The starting design was a 63-residue helical minibinder aimed at a DUF4180 domain-containing protein from Chloroflexota. Its second and third helices, with the loop between them, lay across a mostly helical patch of the target.

Target sequence, possibly one domain of the protein: MADTLTTIQGVQMLVCAPDGKKLTGESEAVELIGETMYHGVDWILMPVERLDANFFQLKNRLAGHIIQKFVTYRKRLVILGDISSYVEQSSAFKAFVAETNRGTQIWFLKDLTELAARLEHMQQRECQ

Starting binder: GYEAFKKALEEAAKTGTPDQLIDRFHELFREFKEKYGQPSRKIAKALFKAFRKAMDELERRNQ

Structure prediction before any mutation:
Amino acid sequence: MADTLTTIQGVQMLVCAPDGKKLTGESEAVELIGETMYHGVDWILMPVERLDANFFQLKNRLAGHIIQKFVTYRKRLVILGDISSYVEQSSAFKAFVAETNRGTQIWFLKDLTELAARLEHMQQRECQ
Amino acid sequence: GYEAFKKALEEAAKTGTPDQLIDRFHELFREFKEKYGQPSRKIAKALFKAFRKAMDELERRNQ
């Protein structure tokens, strides 16, 4: 299954296929950023299946390094799926997710319903 | 084409910020598309590779 372009709440996104290449480091992040630039999109929808366990271990700083690449290139990353087990097992990761979700560039969301609601809310604030 | 695109990015990276270089890339890419149409994936990869090199150099300089 290949990555696809999808429009959600009027926002065109690069939707990563769950069985695609894992996002294991900064090099893989930059490859995705290149794909977004080719398609002229700024949003990436990343299913949790594309991340390995090392992403969720904050001590190795991998999540920060990967996320910083998307921030540096002004891309918005939505990590989509159930991360409750990781959040429950690590108060540091729970705090990291909560802090990250307060912004507008990187979101950890459970499903597309939550994403649609977040996008609608964000767009109403931008139009004020 | 490509060589002019690459030169413009290299010049922007010498004195710019990451945000300015990203803005310059989008400007150059838009101009490229207006003049030549949507590039093939191969050409687009080459354009992005030039951009990535300029960004990496700028980031390294700021350490």

In the middle, the binder's F25, F48 and F51 gathered around the target's M37. The connecting loop sat by the target's Y38, while the binder's I22 and M55 met the target's Y73. Salt bridges to the target's E35, K69 and R74 ringed the patch.

All the structures and outcomes here were computed, not measured. Each candidate added one or more swaps to the running best, initially the starting design.

## Candidate 1: F48→W

The binder's F48, on helix 3, rested against the target's V30, I33, G34 and M37. The modeled complex suggested that F48→W loosened binding.

Tryptophan reached the target's Y38 and Y73 but left V30. New contacts formed elsewhere, while the binder lost its D19 salt bridge, P39 backbone hydrogen bond and F51 contact with the target's M37. The larger ring probably nudged the whole interface out of place.

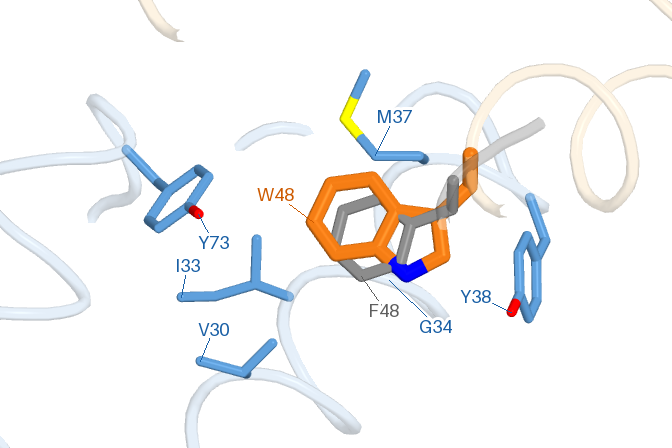
F48→W near the target's V30, I33, G34, M37, Y38 and Y73, with the old side chain gray, the new one orange and target residues blue. Throughout, dashed lines are the polar contacts of just the one model drawn; the description keeps to bonds found in a majority of the models.

## Candidate 2: F48→Y

This swap added a hydroxyl to the same ring, over the target's V30, I33, G34 and M37. The variant was predicted to be a far worse binder than the running best.

No reliable bound arrangement emerged. A buried hydroxyl needs room and a hydrogen-bond partner, and this greasy surface may have offered neither.

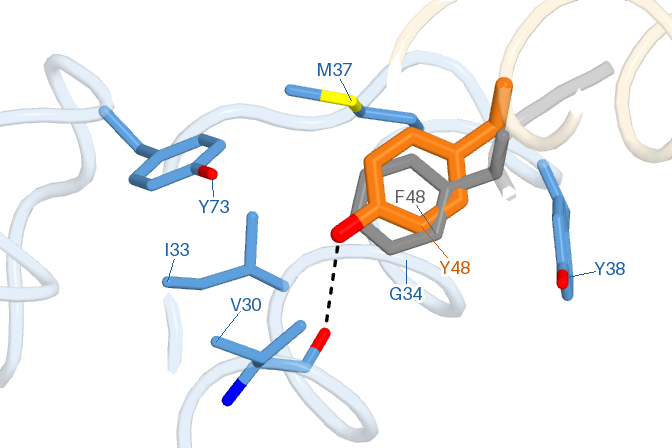
F48→Y with the target's V30, I33, G34 and M37.

## Candidate 3: D19→E + I22→A + Q38→W + P39→A

The binder's D19 formed a salt bridge with the target's R74, and I22 leaned on Y73 and R74. In the binder's loop, Q38 and P39 both hydrogen-bonded to the target's Y38. The variant was expected to be much less able to bind.

Its placement became uncertain. Shrinking I22 and remodeling the loop could each have hurt, but the swaps cannot be separated.

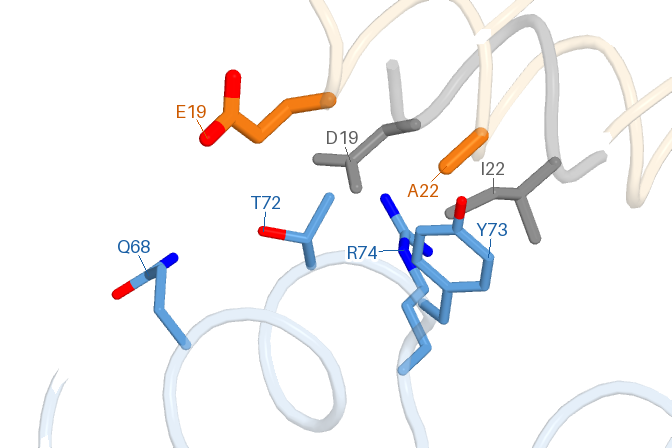
I22→A and D19→E beside the target's Q68, T72, Y73 and R74.

## Candidate 4: F25→Y

The binder's F25, on helix 2, lay against the target's M37. The computed effect of F25→Y on binding was neutral, so the running best stood.

Tyrosine kept that contact. This position presumably had more room for a hydroxyl than position 48.

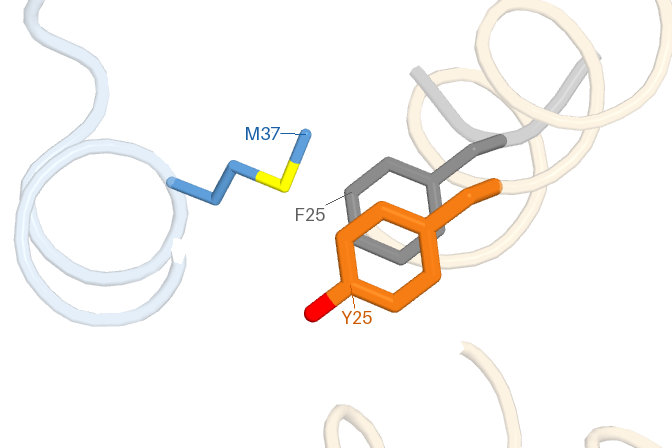
F25→Y next to the target's M37.

## Candidate 5: D19→R + F29→Y + F51→Y + R52→Q

The binder's D19 paired with the target's R74, F29 grazed M37, F51 covered M37 and Y73, and R52 lay against V30. Checked in silico, the set looked like a major downgrade.

The model found no convincing fit. Arginine facing the target's R74 and new hydroxyls near M37 were plausible liabilities, though none was isolated.

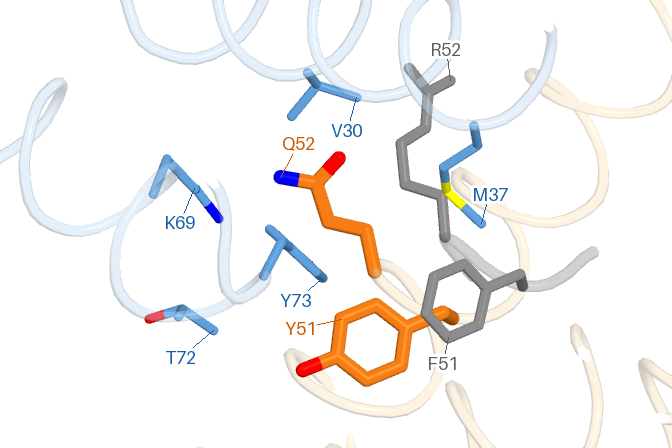
F51→Y and R52→Q with the target's V30, M37 and Y73.

## Candidate 6: D23→P + S40→A + R41→K + F48→Y

The binder's D23 formed a salt bridge with the target's R74, and S40 brushed Y38. Binder R41 engaged the target's E35, Y38 and H39, while F48 occupied its central patch. With these swaps, predicted binding weakened sharply.

No trustworthy complex formed. F48→Y had done as much alone, and a proline within helix 2 may have added strain.

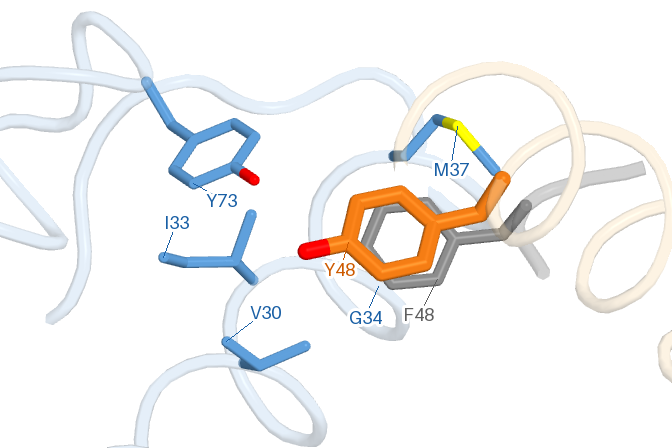
F48→Y among the target's V30, I33, G34, M37 and Y73.

## Candidate 7: H26→K

The binder's H26, on helix 2, only skimmed the target's R74. The modeled complex suggested that H26→K tightened binding, and it became the running best.

Lysine formed a salt bridge with the target's D42, and the binder's F29 settled against the target's Y38. These gains apparently outweighed having another positive charge near R74.

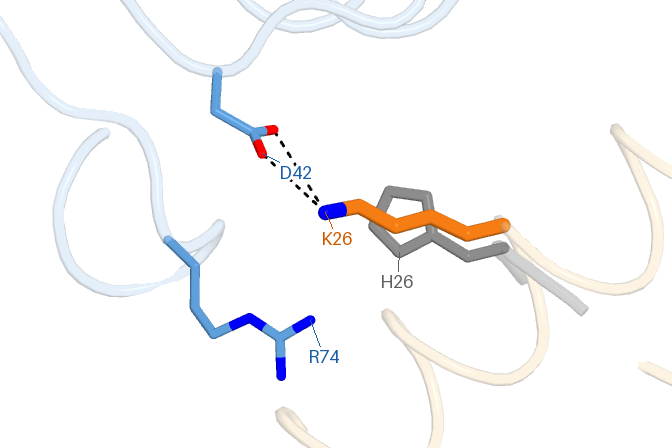
H26→K with the target's D42 and R74.

## Candidate 8: F48→A

This swap removed the binder's ring from the target's V30, I33, G34 and M37. The variant was computed to be a much poorer binder than the running best.

It had no dependable docking position. Glycine has no side chain, so the target's G34 likely leaves a hollow that phenylalanine fills and alanine cannot.

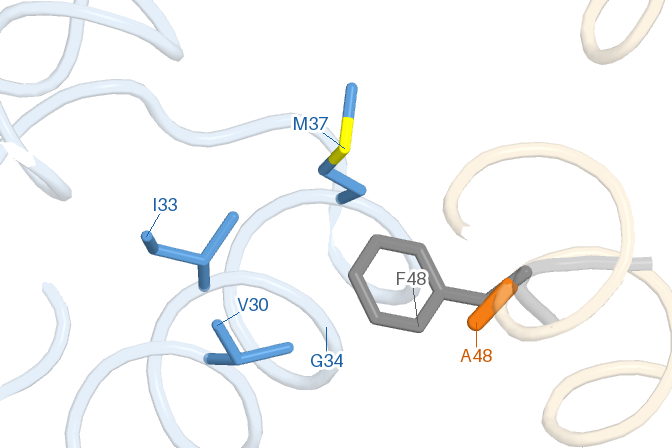
F48→A laid onto the earlier design's pose, with the target's V30, I33, G34 and M37.

## Candidate 9: I22→F + Q38→I + R41→K + M55→W

The binder's I22 and M55 both touched the target's Y73, with I22 also meeting R74. Binder Q38 and R41 flanked the target's Y38, and R41 also paired with E35. The variant was expected to be far less able to bind.

The model could not place it with confidence. Bulkier residues may have crowded the target's Y73, although no single swap can be blamed.

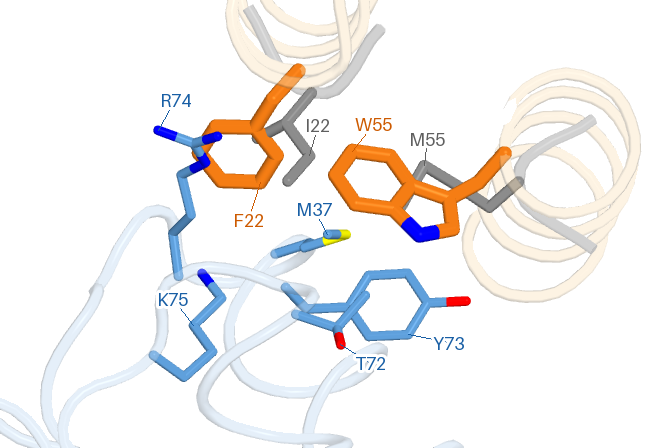
I22→F and M55→W near the target's M37, T72, Y73 and R74.

## Candidate 10: D19→Y

The binder's D19 held the target's R74 through a salt bridge and a backbone hydrogen bond. The predicted effect of D19→Y on binding was a large reduction.

Tyrosine lay against R74 but made neither polar interaction. A bulky ring seemed a poor replacement for a small polar residue here.

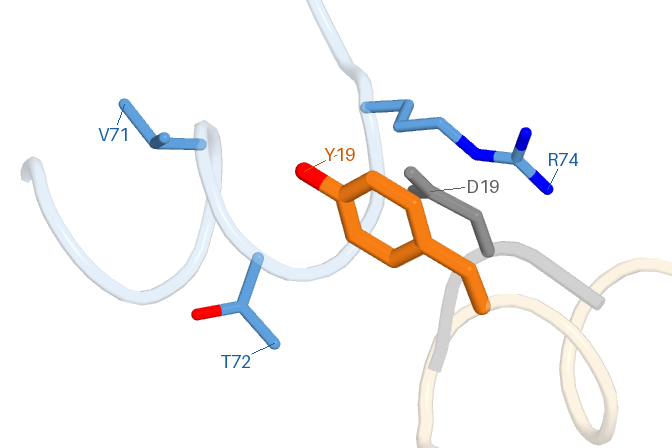
D19→Y beside the target's V71, T72 and R74.

## Candidate 11: D19→N + Q38→M + R41→K + L58→V

The binder's D19 still gripped the target's R74. Binder Q38 touched and hydrogen-bonded to the target's Y38, R41 met E35 and Y38, and L58 had no lasting target contact. Checked in silico, the set looked like an upgrade, and all four swaps were carried forward.

N19 kept the backbone hydrogen bond, M38 and K41 rested against the target's Y38, and V58 stayed clear. Salt bridges disappeared from binder positions 19, 26 and 41, as did the Q38 hydrogen bond. The contacts do not explain the gain, and no one swap can claim it. They do suggest that the charge at position 19 was dispensable in this combination.

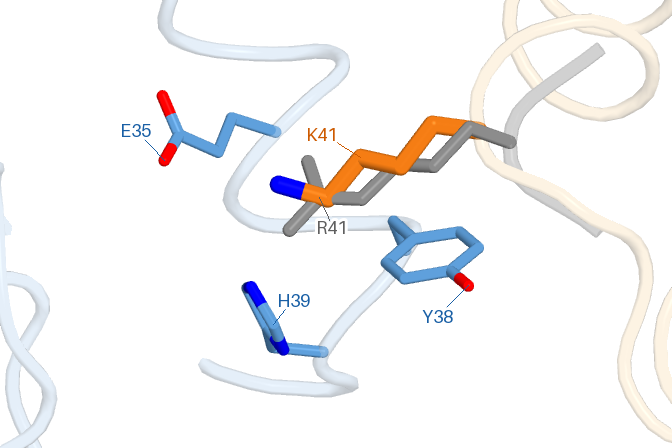
R41→K with the target's E35, Y38 and H39.

## Candidate 12: P18→F

The binder's P18, near the start of helix 2, made only glancing contact with the target's T72. With P18→F, predicted binding improved, giving a new running best.

Phenylalanine pressed against T72, and the salt bridge between binder K26 and target D42 returned. The ring probably extended the buried surface at the edge of the site.

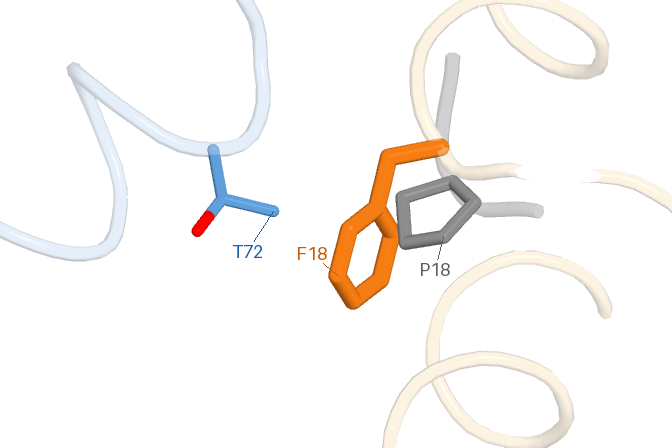
P18→F next to the target's T72.

## Candidate 13: F25→Q

This swap put a polar amide where the binder's F25 met the target's M37. The modeled complex suggested that binding was essentially unchanged, and the swap was not kept.

Glutamine still touched M37, and the binder's M55 picked up the target's T72. Position 25 apparently did not need a ring.

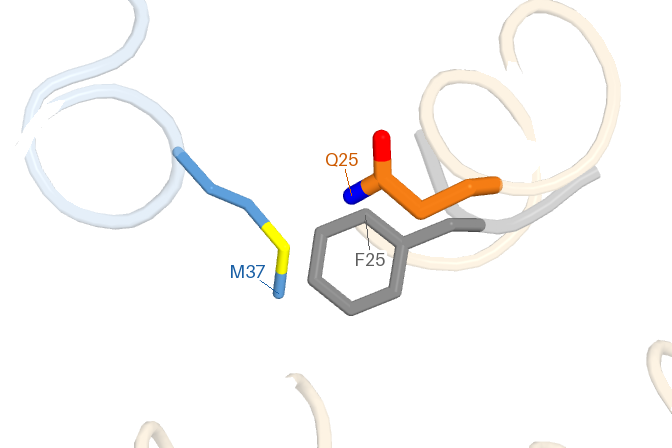
F25→Q beside the target's M37.

## Candidate 14: F29→L

The binder's F29, on helix 2, had been resting against the target's Y38. The F29→L variant was predicted to be a worse binder than the running best.

Leucine made no consistent contact with the target. It is hydrophobic too, but probably lacked the reach and flat face needed to meet the tyrosine.

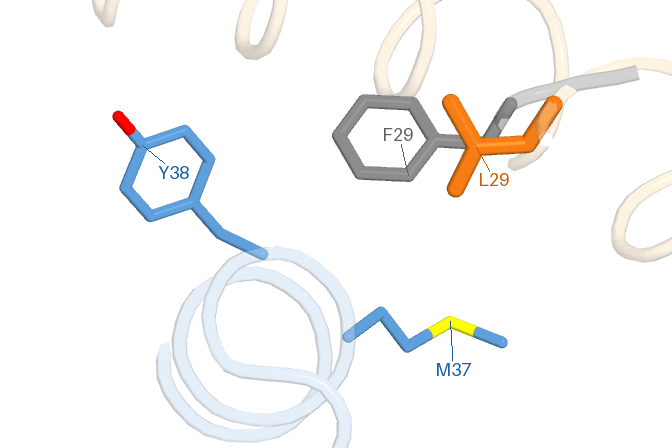
F29→L with the target's M37 and Y38.

## Candidate 15: F25→Y

Tyrosine again replaced the binder's F25 at the target's M37, now in the updated design. The variant was expected to be about as able to bind, and the running best was retained.

The M37 contact survived, and the binder's K26 also reached that methionine. Position 25 again looked permissive.

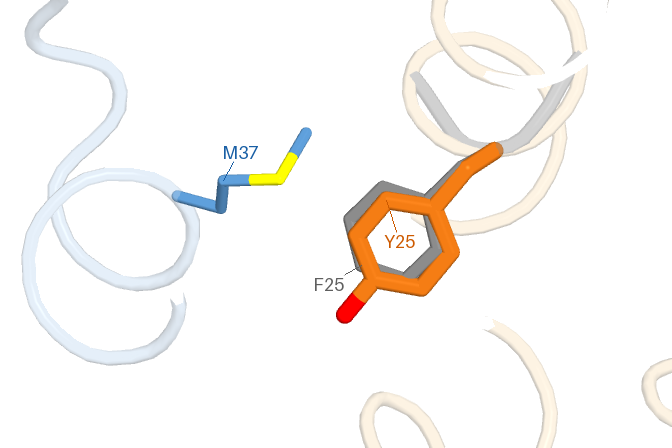
F25→Y against the target's M37.

## Candidate 16: F29→V

Here valine replaced the binder's ring beside the target's Y38. The computed effect on binding was a steep reduction.

Valine did not maintain any target contact, and the binder's P39 lost its backbone hydrogen bond to Y38. So short a side chain may have left a gap that unsettled the neighboring loop.

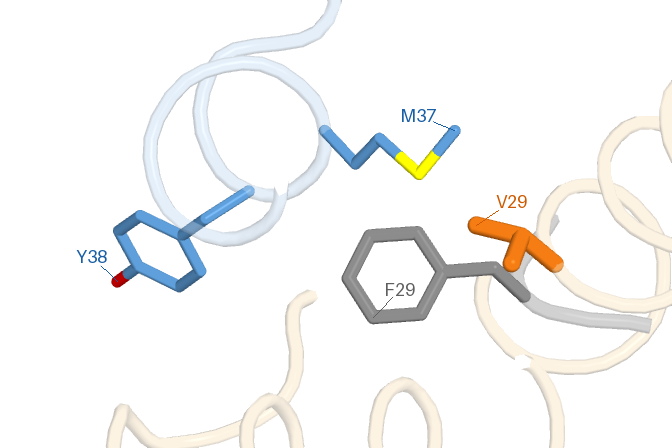
F29→V near the target's M37 and Y38.

## Candidate 17: K26→F + A44→N + R52→I + E59→T

The binder's K26 and E59 formed salt bridges with the target's D42 and K69, respectively. Binder A44 sat against the target's Y38, and R52 against V30. Checked in silico, the combination looked like a severe downgrade.

No credible binding mode remained. Removing those charge pairs or crowding Y38 with asparagine could have contributed, but the cause stayed unresolved.

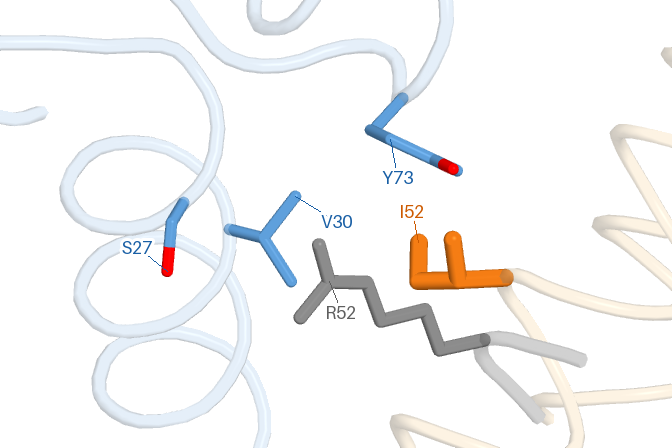
R52→I with the target's S27, V30 and Y73.

## Candidate 18: F29→I

Isoleucine took the place of the binder's F29 at the target's Y38. With F29→I, predicted binding weakened, and the swap was dropped.

As with valine, both the direct contact and the binder's P39 hydrogen bond vanished, though the penalty was smaller. Leucine, isoleucine and valine all fell short of Y38, with the smallest faring worst, which suggests that size and reach mattered.

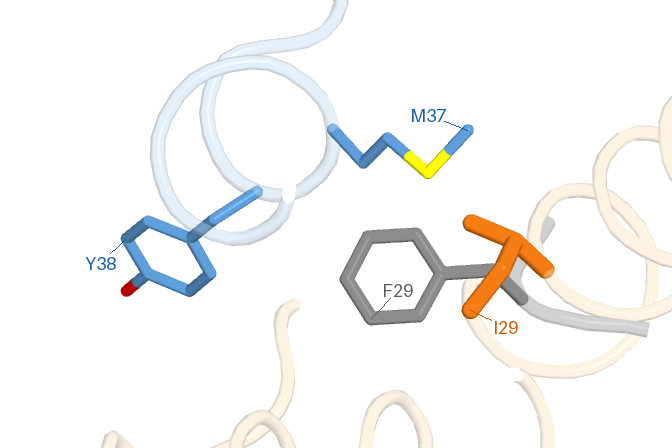
F29→I beside the target's M37 and Y38.

## The final design

The best design was candidate 12, carrying P18→F + D19→N + H26→K + Q38→M + R41→K + L58→V. It was predicted to bind far better than the start, with a confidently modeled interface.

Final binder: GYEAFKKALEEAAKTGTFNQLIDRFKELFREFKEKYGMPSKKIAKALFKAFRKAMDEVERRNQ

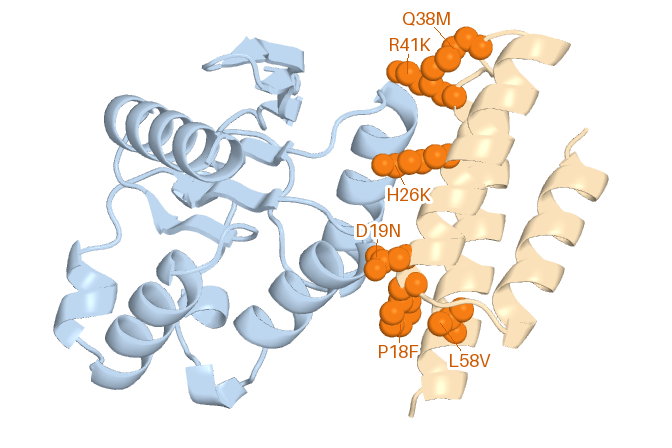
The whole final complex, with the target pale blue, the binder pale orange and side chains that differ from the start as orange spheres.

## What this target wants

The predictions favor phenylalanine at binder position 48, covering the target's V30, I33, G34, M37 and Y73. Smaller, larger and hydroxyl-bearing replacements all lost ground. They also favor phenylalanine at binder position 29, against the target's Y38, and at 18, against T72. Binder position 25 was more relaxed, accepting tyrosine or glutamine.

At the rim, the predictions favor lysine at binder position 26, within reach of the target's D42, and a small polar residue at 19. The binder's I22, F51 and M55 around the target's Y73, its M38, P39 and A44 around Y38, its R52 at V30, and its D23 and E59 salt bridges completed the interface. These were changed only in groups, so their individual needs remain uncertain.

The computed results argue against disturbing the binder's F48, trading the ring at 29 for a shorter aliphatic side chain, or putting tyrosine at 19.